The target is adenylate kinase from Actinomycetes.

Target sequence: MPIAHEHEIVSARRVLFYGVTGSGKSTLAREFAQLRHYPLCLVDEQIGFAPASEAVWQNRDENEMRALADQFTQLPEWVCDSAWGKFKDVIFSRADLLVALDYPRYVSLWRLTKRSIKRVIRREHVCNGNIETWRRLFNSESIIRWHFLSFSRKRQWMREQENRSTGIPVVRLTSPSAAEAFLAAVRVSVTDR

Starting binder sequence: MTLLEYMIRLFRFVYRLMRRSRRNAARRDDSGDDSGSDSDEEASDLAAFERLFREALRDELSQ

Folding the sequences together gives this model.
């Protein structure tokens, strides 16, 4: 039964965090990696997208994505904050714990919406640029469309991993408060020298 | 575009997508052996999202 027990969480070394955009997976993964002193991969920026440039939202070549995922996940300890379909198999095959952020849709969706509104507040009125305002709205709509395109599939995959008779241990977090409790438990278990 | 106009446009956009998602879940529930839980979850999510947005809009208008 893949439901993770406390000893499996304490002993885990190669941890995949997984969830929809807006779930807070990167924040949770970063906090976990800091507590355990494990290398962290922020998958979108380090594997999925091409290096920072003026080109927005440009994906790396798939073979390059897979090579980077392979290289990072060969480490004895690591944390990944997500996994894209094109290379999820590489990451998941080497993970020894899955932390699945399986929140109700409204939680993640509201977080995305608030983020979009906050960006407008912070940068309101590049008044000379209607293009800038439309670009922000378009970017928000693209992220929200992606949420709707991917939510059900990702939720189904996460629940399938927990329900398997065999497989790696799974922690399925169903609320933000469950995520806080998870980190608190990890913090207690880290009895560093 | 004012902040209020942006919020309203964004809400309408999200609301339309949530309604579409709810309709799709309802069709799945009607098609056979499921429990109807997808449709109920989507309805609950829509209600929760709508409540949160109305509160945010009210706060913006109260000035």
């Amino acid at each position: 039964m893949p439901i993770a027990h406390e000893h499996e969480i304490v002993s885990a070394r190669r941890v995949l965090f997984y969830g929809v955009t807006g779930s807070g997976k990167s924040t949770l993964a970063r906090e976990f990696a800091q507590l355990r002193h494990y290398p962290l991969c922020l998958v979108d920026e380090q594997i999925g997208f091409a290096p920072a440039s003026e080109a927005v939202w440009q994906n790396r070549d798939e073979n390059e994505m897979r090579a980077l995922a392979d290289q990072f996940t060969q480490l004895p300890e690591w944390v990944c904050d997500s996994a894209w379909g094109k290379f999820k198999d590489v990451i998941f095959s080497r993970a020894d714990l899955l932390v699945a952020l399986d929140y109700p849709r409204y939680v993640s969706l509201w977080r995305l919406t608030k983020r979009s509104i906050k960006r407008v507040i912070r940068r309101e009125h590049v008044c000379n640029g209607n293009i800038e305002t439309w670009r922000r709205l378009f970017n928000s709509e693209s992220i929200i469309r992606w949420h709707f395109l991917s939510f059900s599939r990702k939720r189904q995959w996460m629940r399938e991993q927990e329900n398997r008779s065999t497989g790696i241990p799974v922690v399925r977090l169903t609320s933000p408060s469950a995520a806080e409790a998870f980190l608190a438990a990890v913090r207690v278990s880290v009895t560093d020298r | 575009m004012t902040l209020l106009e942006y919020m309203i446009r964004l809400f309408r956009f999200v609301y339309r997508l949530m309604r579409r998602s709810r309709r799709n879940a309802a069709r799945r529930d009607d098609s056979g052996d499921d429990s109807g839980s997808d449709s109920d979850e989507e309805a609950s999510d829509l209600a929760a999202f709508e409540r949160l947005f109305r509160e945010a809009l009210r706060d913006e208008l109260s000035q």

All structures and binding effects described here came from computation and should be taken as predictions, not laboratory results.

The first trial, L10->F in the binder's first helix, left predicted binding about the same. The leucine had packed against target T113 and I144, and the ring also reached S116, I117 and S140. Binder M1 and R9 each lost some packing and Y6 lost its hydrogen bond to target S140, which may have offset the gain. The parent sequence stayed unchanged.

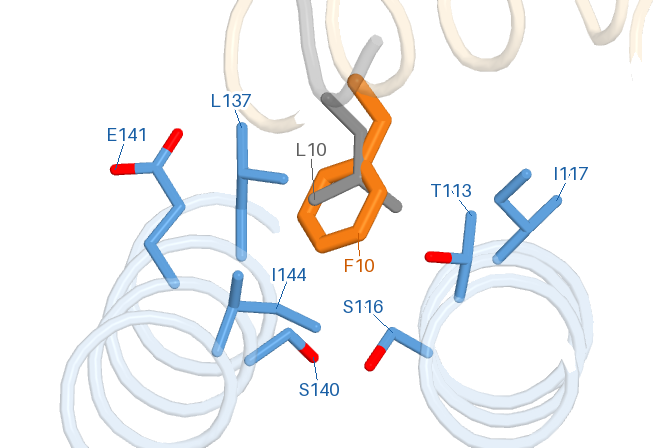
L10->F near target T113, I117 and I144, with the old side chain in gray, the new one in orange and target residues in blue. Each close-up shows one of several predicted models, with close polar atoms joined by dashes; a bond that most other predictions lack is treated as absent in the text.

Y6->E/V14->F, in the same helix, gave a far poorer predicted binder and was dropped. Y6 had lain against target I117, V120 and L137, and V14 against L109 and I144. The variant could not be placed reliably. A charge on a nonpolar surface or a ring in a valine-sized space could each be responsible.

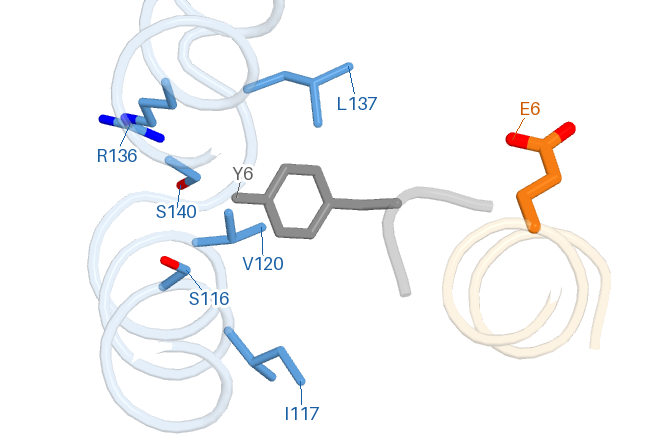
Y6->E laid onto the parent's pose, near target I117, V120, L137 and S140.

L10->A was computed to be strongly unfavorable, and the leucine stayed. No dependable binding pose emerged. Since phenylalanine had been tolerated, this position probably needed enough nonpolar bulk to fill the space between target T113 and I144.

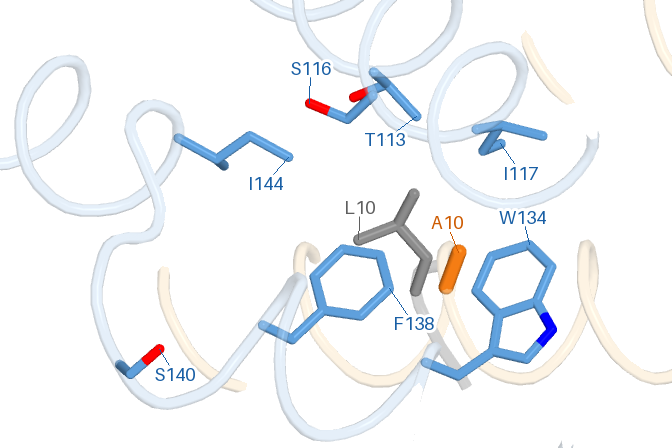
L10->A near target T113, I117 and I144.

With L17->I, the design became a much poorer predicted binder, so it was set aside. L17 had rested on target F148, while the variant's placement was uncertain. Isoleucine branches next to the backbone, which may have suited the helix less well or hindered its approach to that ring.

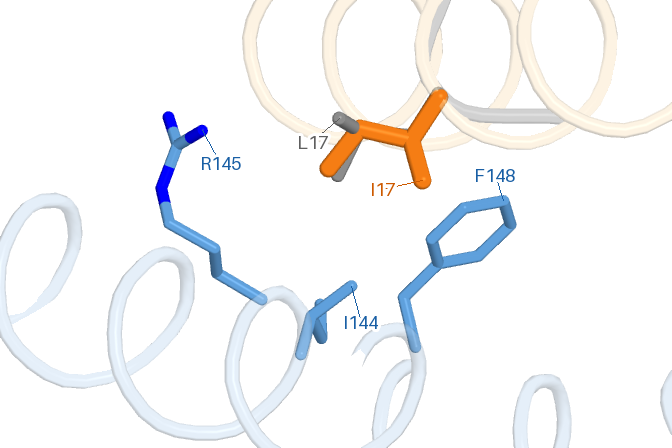
L17->I beside target I144, R145 and F148.

The combination L10->F/F13->Y/M18->L was computed to be unfavorable and was not kept. Binder F13 had packed against target E141, I144 and R145, and M18 against L109 and F148. No trustworthy pose showed what replaced these contacts. L10->F alone had been neutral, so suspicion fell on the added hydroxyl at 13, the shorter reach at 18, or the combination.

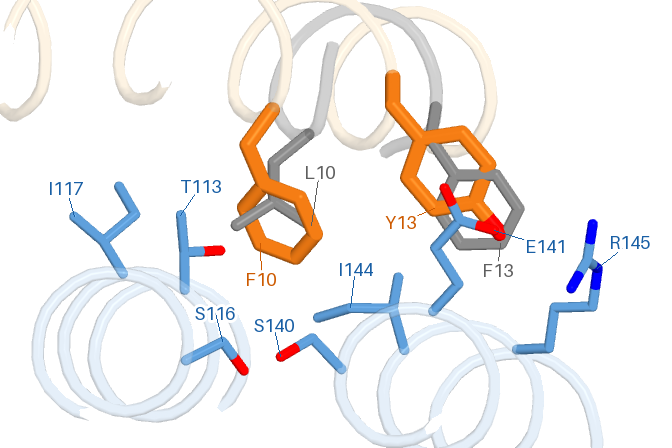
L10->F/F13->Y near target T113, E141, I144 and R145.

L17->M produced a better predicted binder and became the parent sequence. Methionine kept the leucine's contact with target F148 and added R145, while binder M1 picked up target L137. A flexible, unbranched chain could plausibly lie along both the ring and the arginine's hydrocarbon stem, in a way that leucine and isoleucine could not.

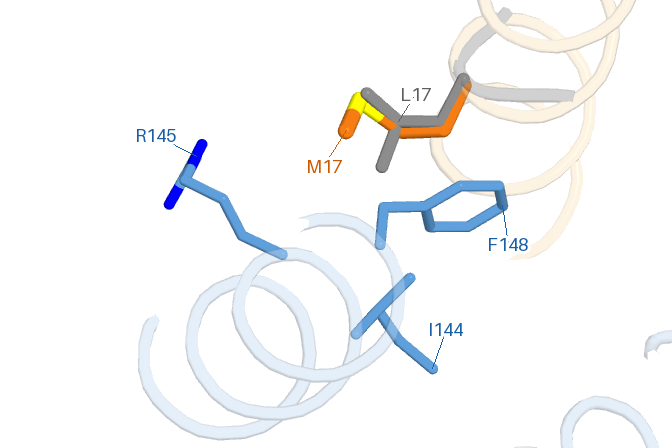
L17->M beside target I144, R145 and F148.

Y6->F was computed to be neutral and was not adopted. The ring still packed against target I117, V120 and L137, and it gained W134 while giving up the hydrogen bond to S140. Binder L10 and F13 gained target F138, but M1 and R9 lost packing. The hydroxyl therefore seemed dispensable.

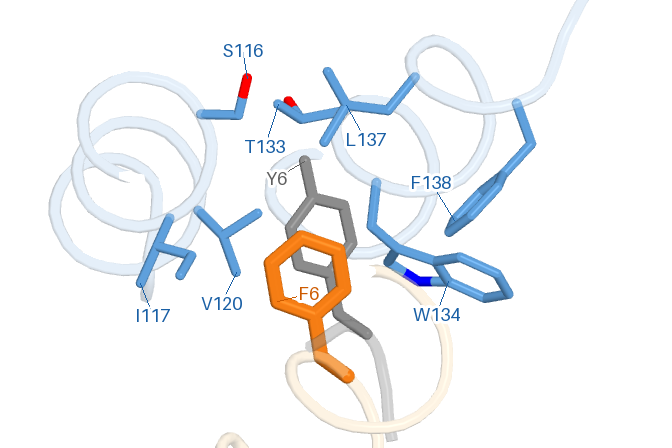
Y6->F among target I117, V120, W134 and L137.

R9->F/E41->W/D45->W proved highly unfavorable in the computation, and the variant was discarded without a credible pose. Binder R9 had touched target L137, E41 in the loop had formed a salt bridge with R155, and D45 in the second helix had sat against R105 and Y106. Replacing acids with large rings beside target arginines may have cost both charge pairing and fit, though no substitution was isolated.

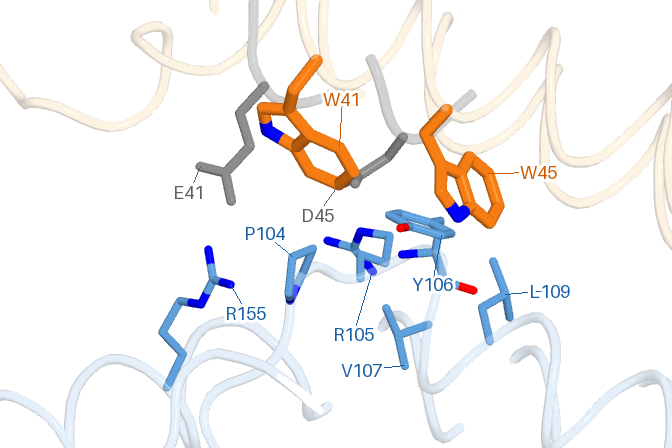
E41->W/D45->W laid onto the parent's pose, near target R105, Y106 and R155.

A far poorer predicted binder came from Y6->F/A48->G/L52->F, which was also left behind. In the second helix, A48 had packed on target Y106, and L52 on Y106 and W110. The variant's pose was unresolved. As Y6->F had been harmless alone, likelier causes were glycine loosening the helix or phenylalanine crowding the target's rings.

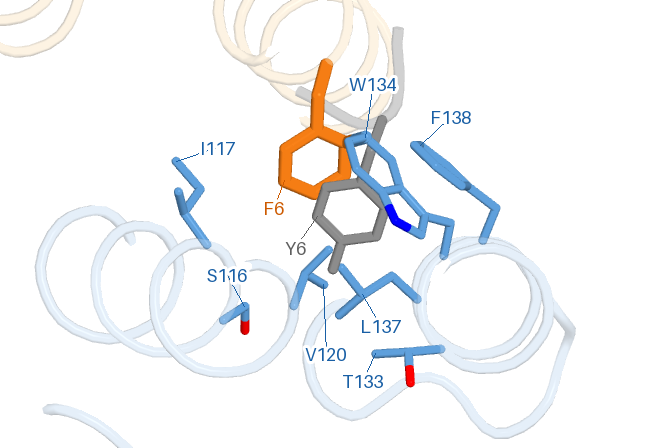
Y6->F near target I117, W134 and L137.

M18->Y/A56->W was computed to be favorable and became the new parent sequence. Y18 retained target L109 and F148 and added R105. In the second helix, A56 had touched only target W110, whereas tryptophan extended to K114 and I117. Aromatic rings can cover both nonpolar residues and the stems of basic ones, so either substitution may have helped. The gain came even though binder V14 lost target L109 and binder R20 drew near the like-charged target R145.

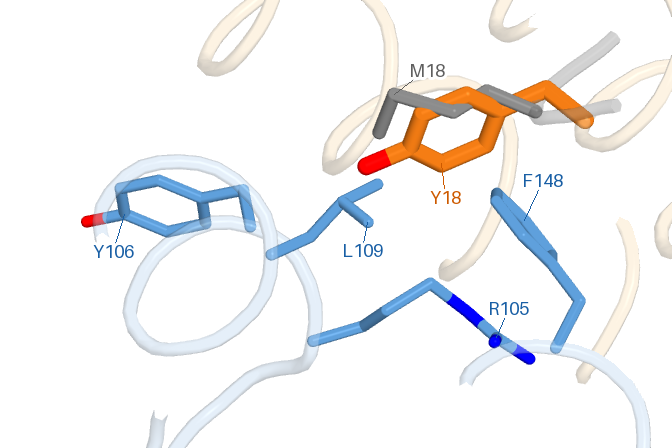
M18->Y among target R105, Y106, L109 and F148.

Y6->V/L10->M/V14->F yielded a much poorer predicted binder, with no reliable pose, and was rejected. In this parent, Y6 touched target W134, L10 sat among T113, I117, F138 and I144, and V14 touched F148. Both variants carrying V14->F had fared badly, which suggested crowding, but both also altered position 6, so the cause remained open.

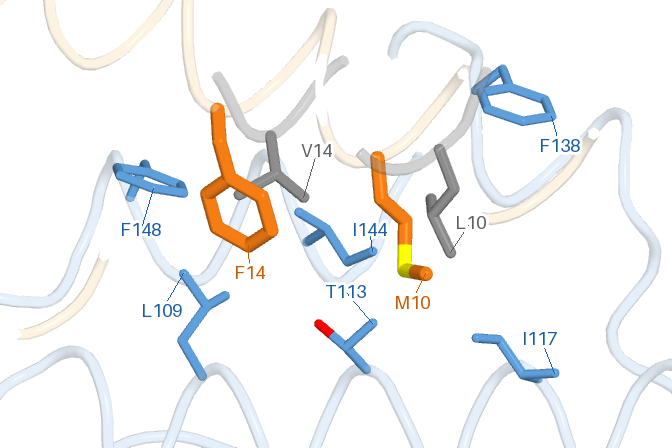
L10->M/V14->F laid onto the parent's pose, near target L109, T113, I144 and F148.

E42->A in the loop made no appreciable difference to predicted binding, and the parent sequence was retained. The salt bridge to target R105 vanished, while binder V14 regained target L109. A charge pair on a loop competes with water, which may explain why this one was expendable.

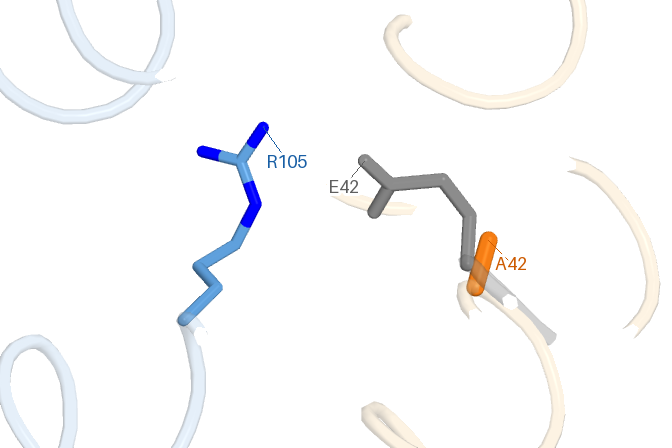
E42->A near target R105.

F49->L, in the second helix, was computed to be very unfavorable and was not carried forward. Phenylalanine had spanned target L109, W110 and T113, but leucine missed T113. Binder D45 also lost its packing on target R105 and its hydrogen bond to the Y106 backbone. The larger ring apparently helped seat the whole helix.

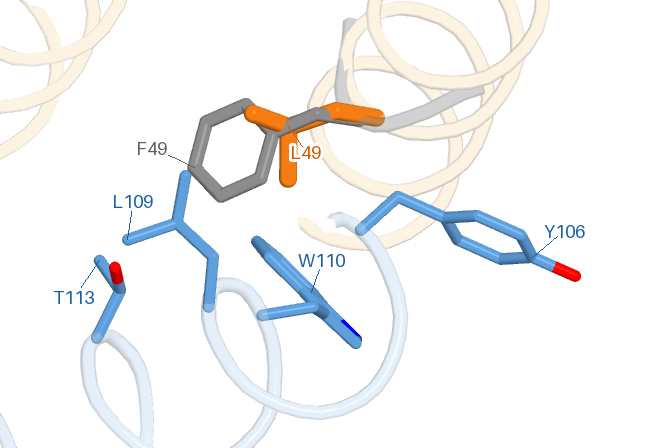
F49->L beside target Y106, L109, W110 and T113.

After R9->K, the design was neither a better nor a poorer predicted binder, so arginine stayed. Both side chains packed on target F138, suggesting that either long basic residue could serve at this first-helix position.

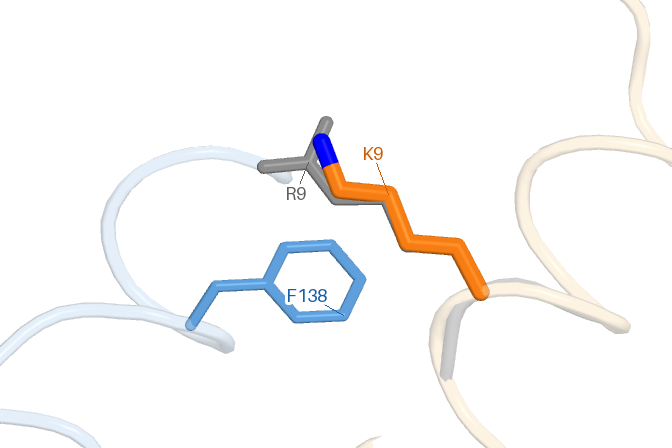
R9->K beside target F138.

A48->K was computed to be neutral too, and was not taken up. Like alanine, lysine touched target Y106, and binder Y6 gained I121. The charged tip could presumably point into solvent while the base of the side chain preserved the contact.

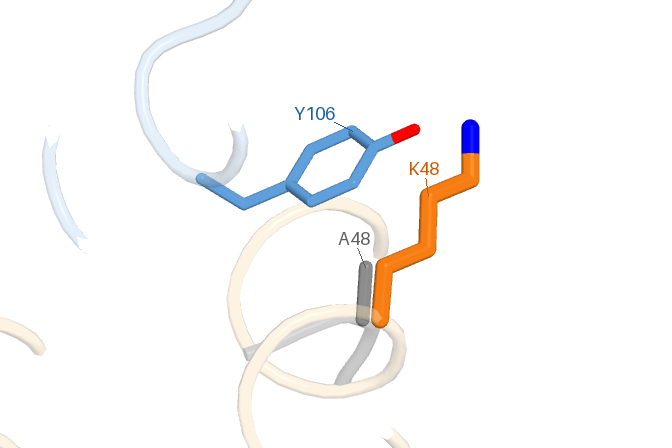
A48->K beside target Y106.

Y6->Q/S21->T left predicted binding essentially level, and the parent sequence stood. Glutamine kept the contact with target W134, so a ring seemed optional at 6. S21 had hydrogen-bonded to target R105 and packed on F148, whereas threonine only grazed them, with no evident net cost.

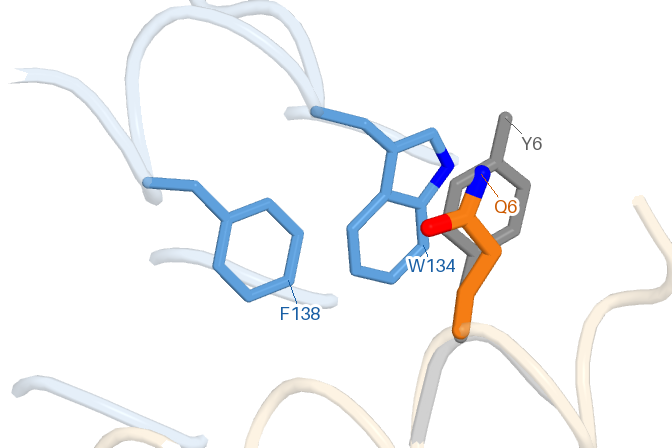
Y6->Q near target W134 and F138.

D45->E resulted in a far poorer predicted binder and was dropped. Aspartate had packed against target R105 and Y106 and hydrogen-bonded to the backbone of both, but glutamate held only Y106. Binder E41 and E42 lost their salt bridges and L10 lost target T113, although W56 gained K118. With the charge unchanged, the extra methylene probably displaced a closely fitted junction.

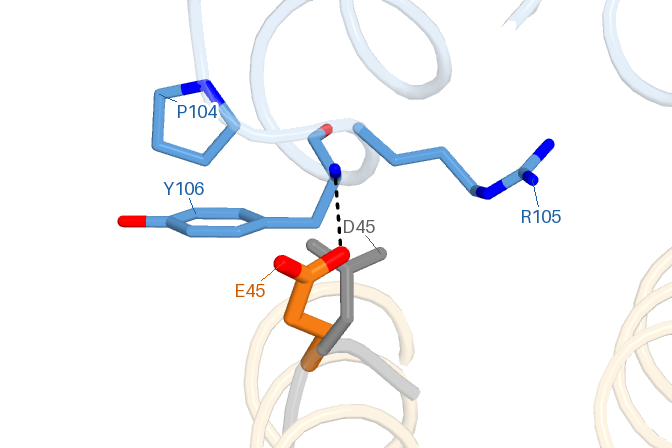
D45->E beside target P104, R105 and Y106.

I8->R/L10->F/D40->G was computed to be favorable and was adopted. F10 kept target T113, I117, F138 and I144 and added S116, W134 and L137. Binder position 8 made no lasting target contact before or after, and G40 in the loop merely brushed R155. Binder M7, V14 and Y18 gained packing, and R20 moved away from target R145, while the E41–R155 and E42–R105 salt bridges were lost. Fuller packing around F10 was a plausible cause, but L10->F alone had been neutral in the starting design, so the other substitutions or the changed background may have mattered.

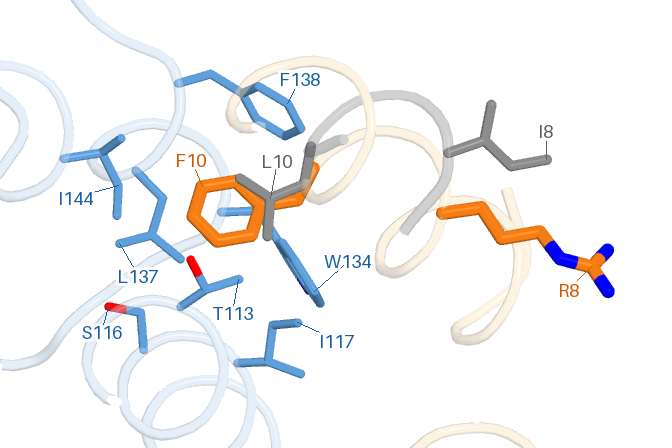
I8->R/L10->F, with target T113, I117, W134, L137, F138 and I144.

That variant, carrying I8->R/L10->F/L17->M/M18->Y/D40->G/A56->W, was the best overall. It was a far better predicted binder than the starting design, with a confidently modelled interface.

Final binder sequence: MTLLEYMRRFFRFVYRMYRRSRRNAARRDDSGDDSGSDSGEEASDLAAFERLFREWLRDELSQ

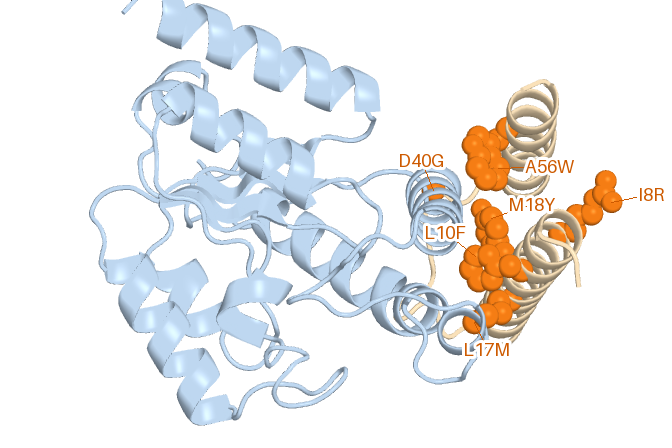
The final complex, with the target in pale blue, the binder in pale orange and side chains that differ from the start as orange spheres.

For this target, the predictions favored broad nonpolar packing from both binder helices. On the first, they favored leucine or phenylalanine at 10, facing target T113, I117 and I144, and methionine at 17, against R145 and F148. On the second, they favored phenylalanine at 49 against target L109 and W110, flanked by L52 and F53, and the short aspartate at 45 beside Y106. Tyrosine at 18 and tryptophan at 56 were favored as a pair, extending coverage toward target R105 and K114. Binder positions 6, 9, 21, 42 and 48 tolerated some change, and individual loop salt bridges appeared expendable.

The predictions argued against alanine at 10, isoleucine at 17, leucine at 49 and glutamate at 45. Less certainly, because these appeared only in combinations, they disfavored large rings at 14, 41, 45 and 52, and glycine at 48.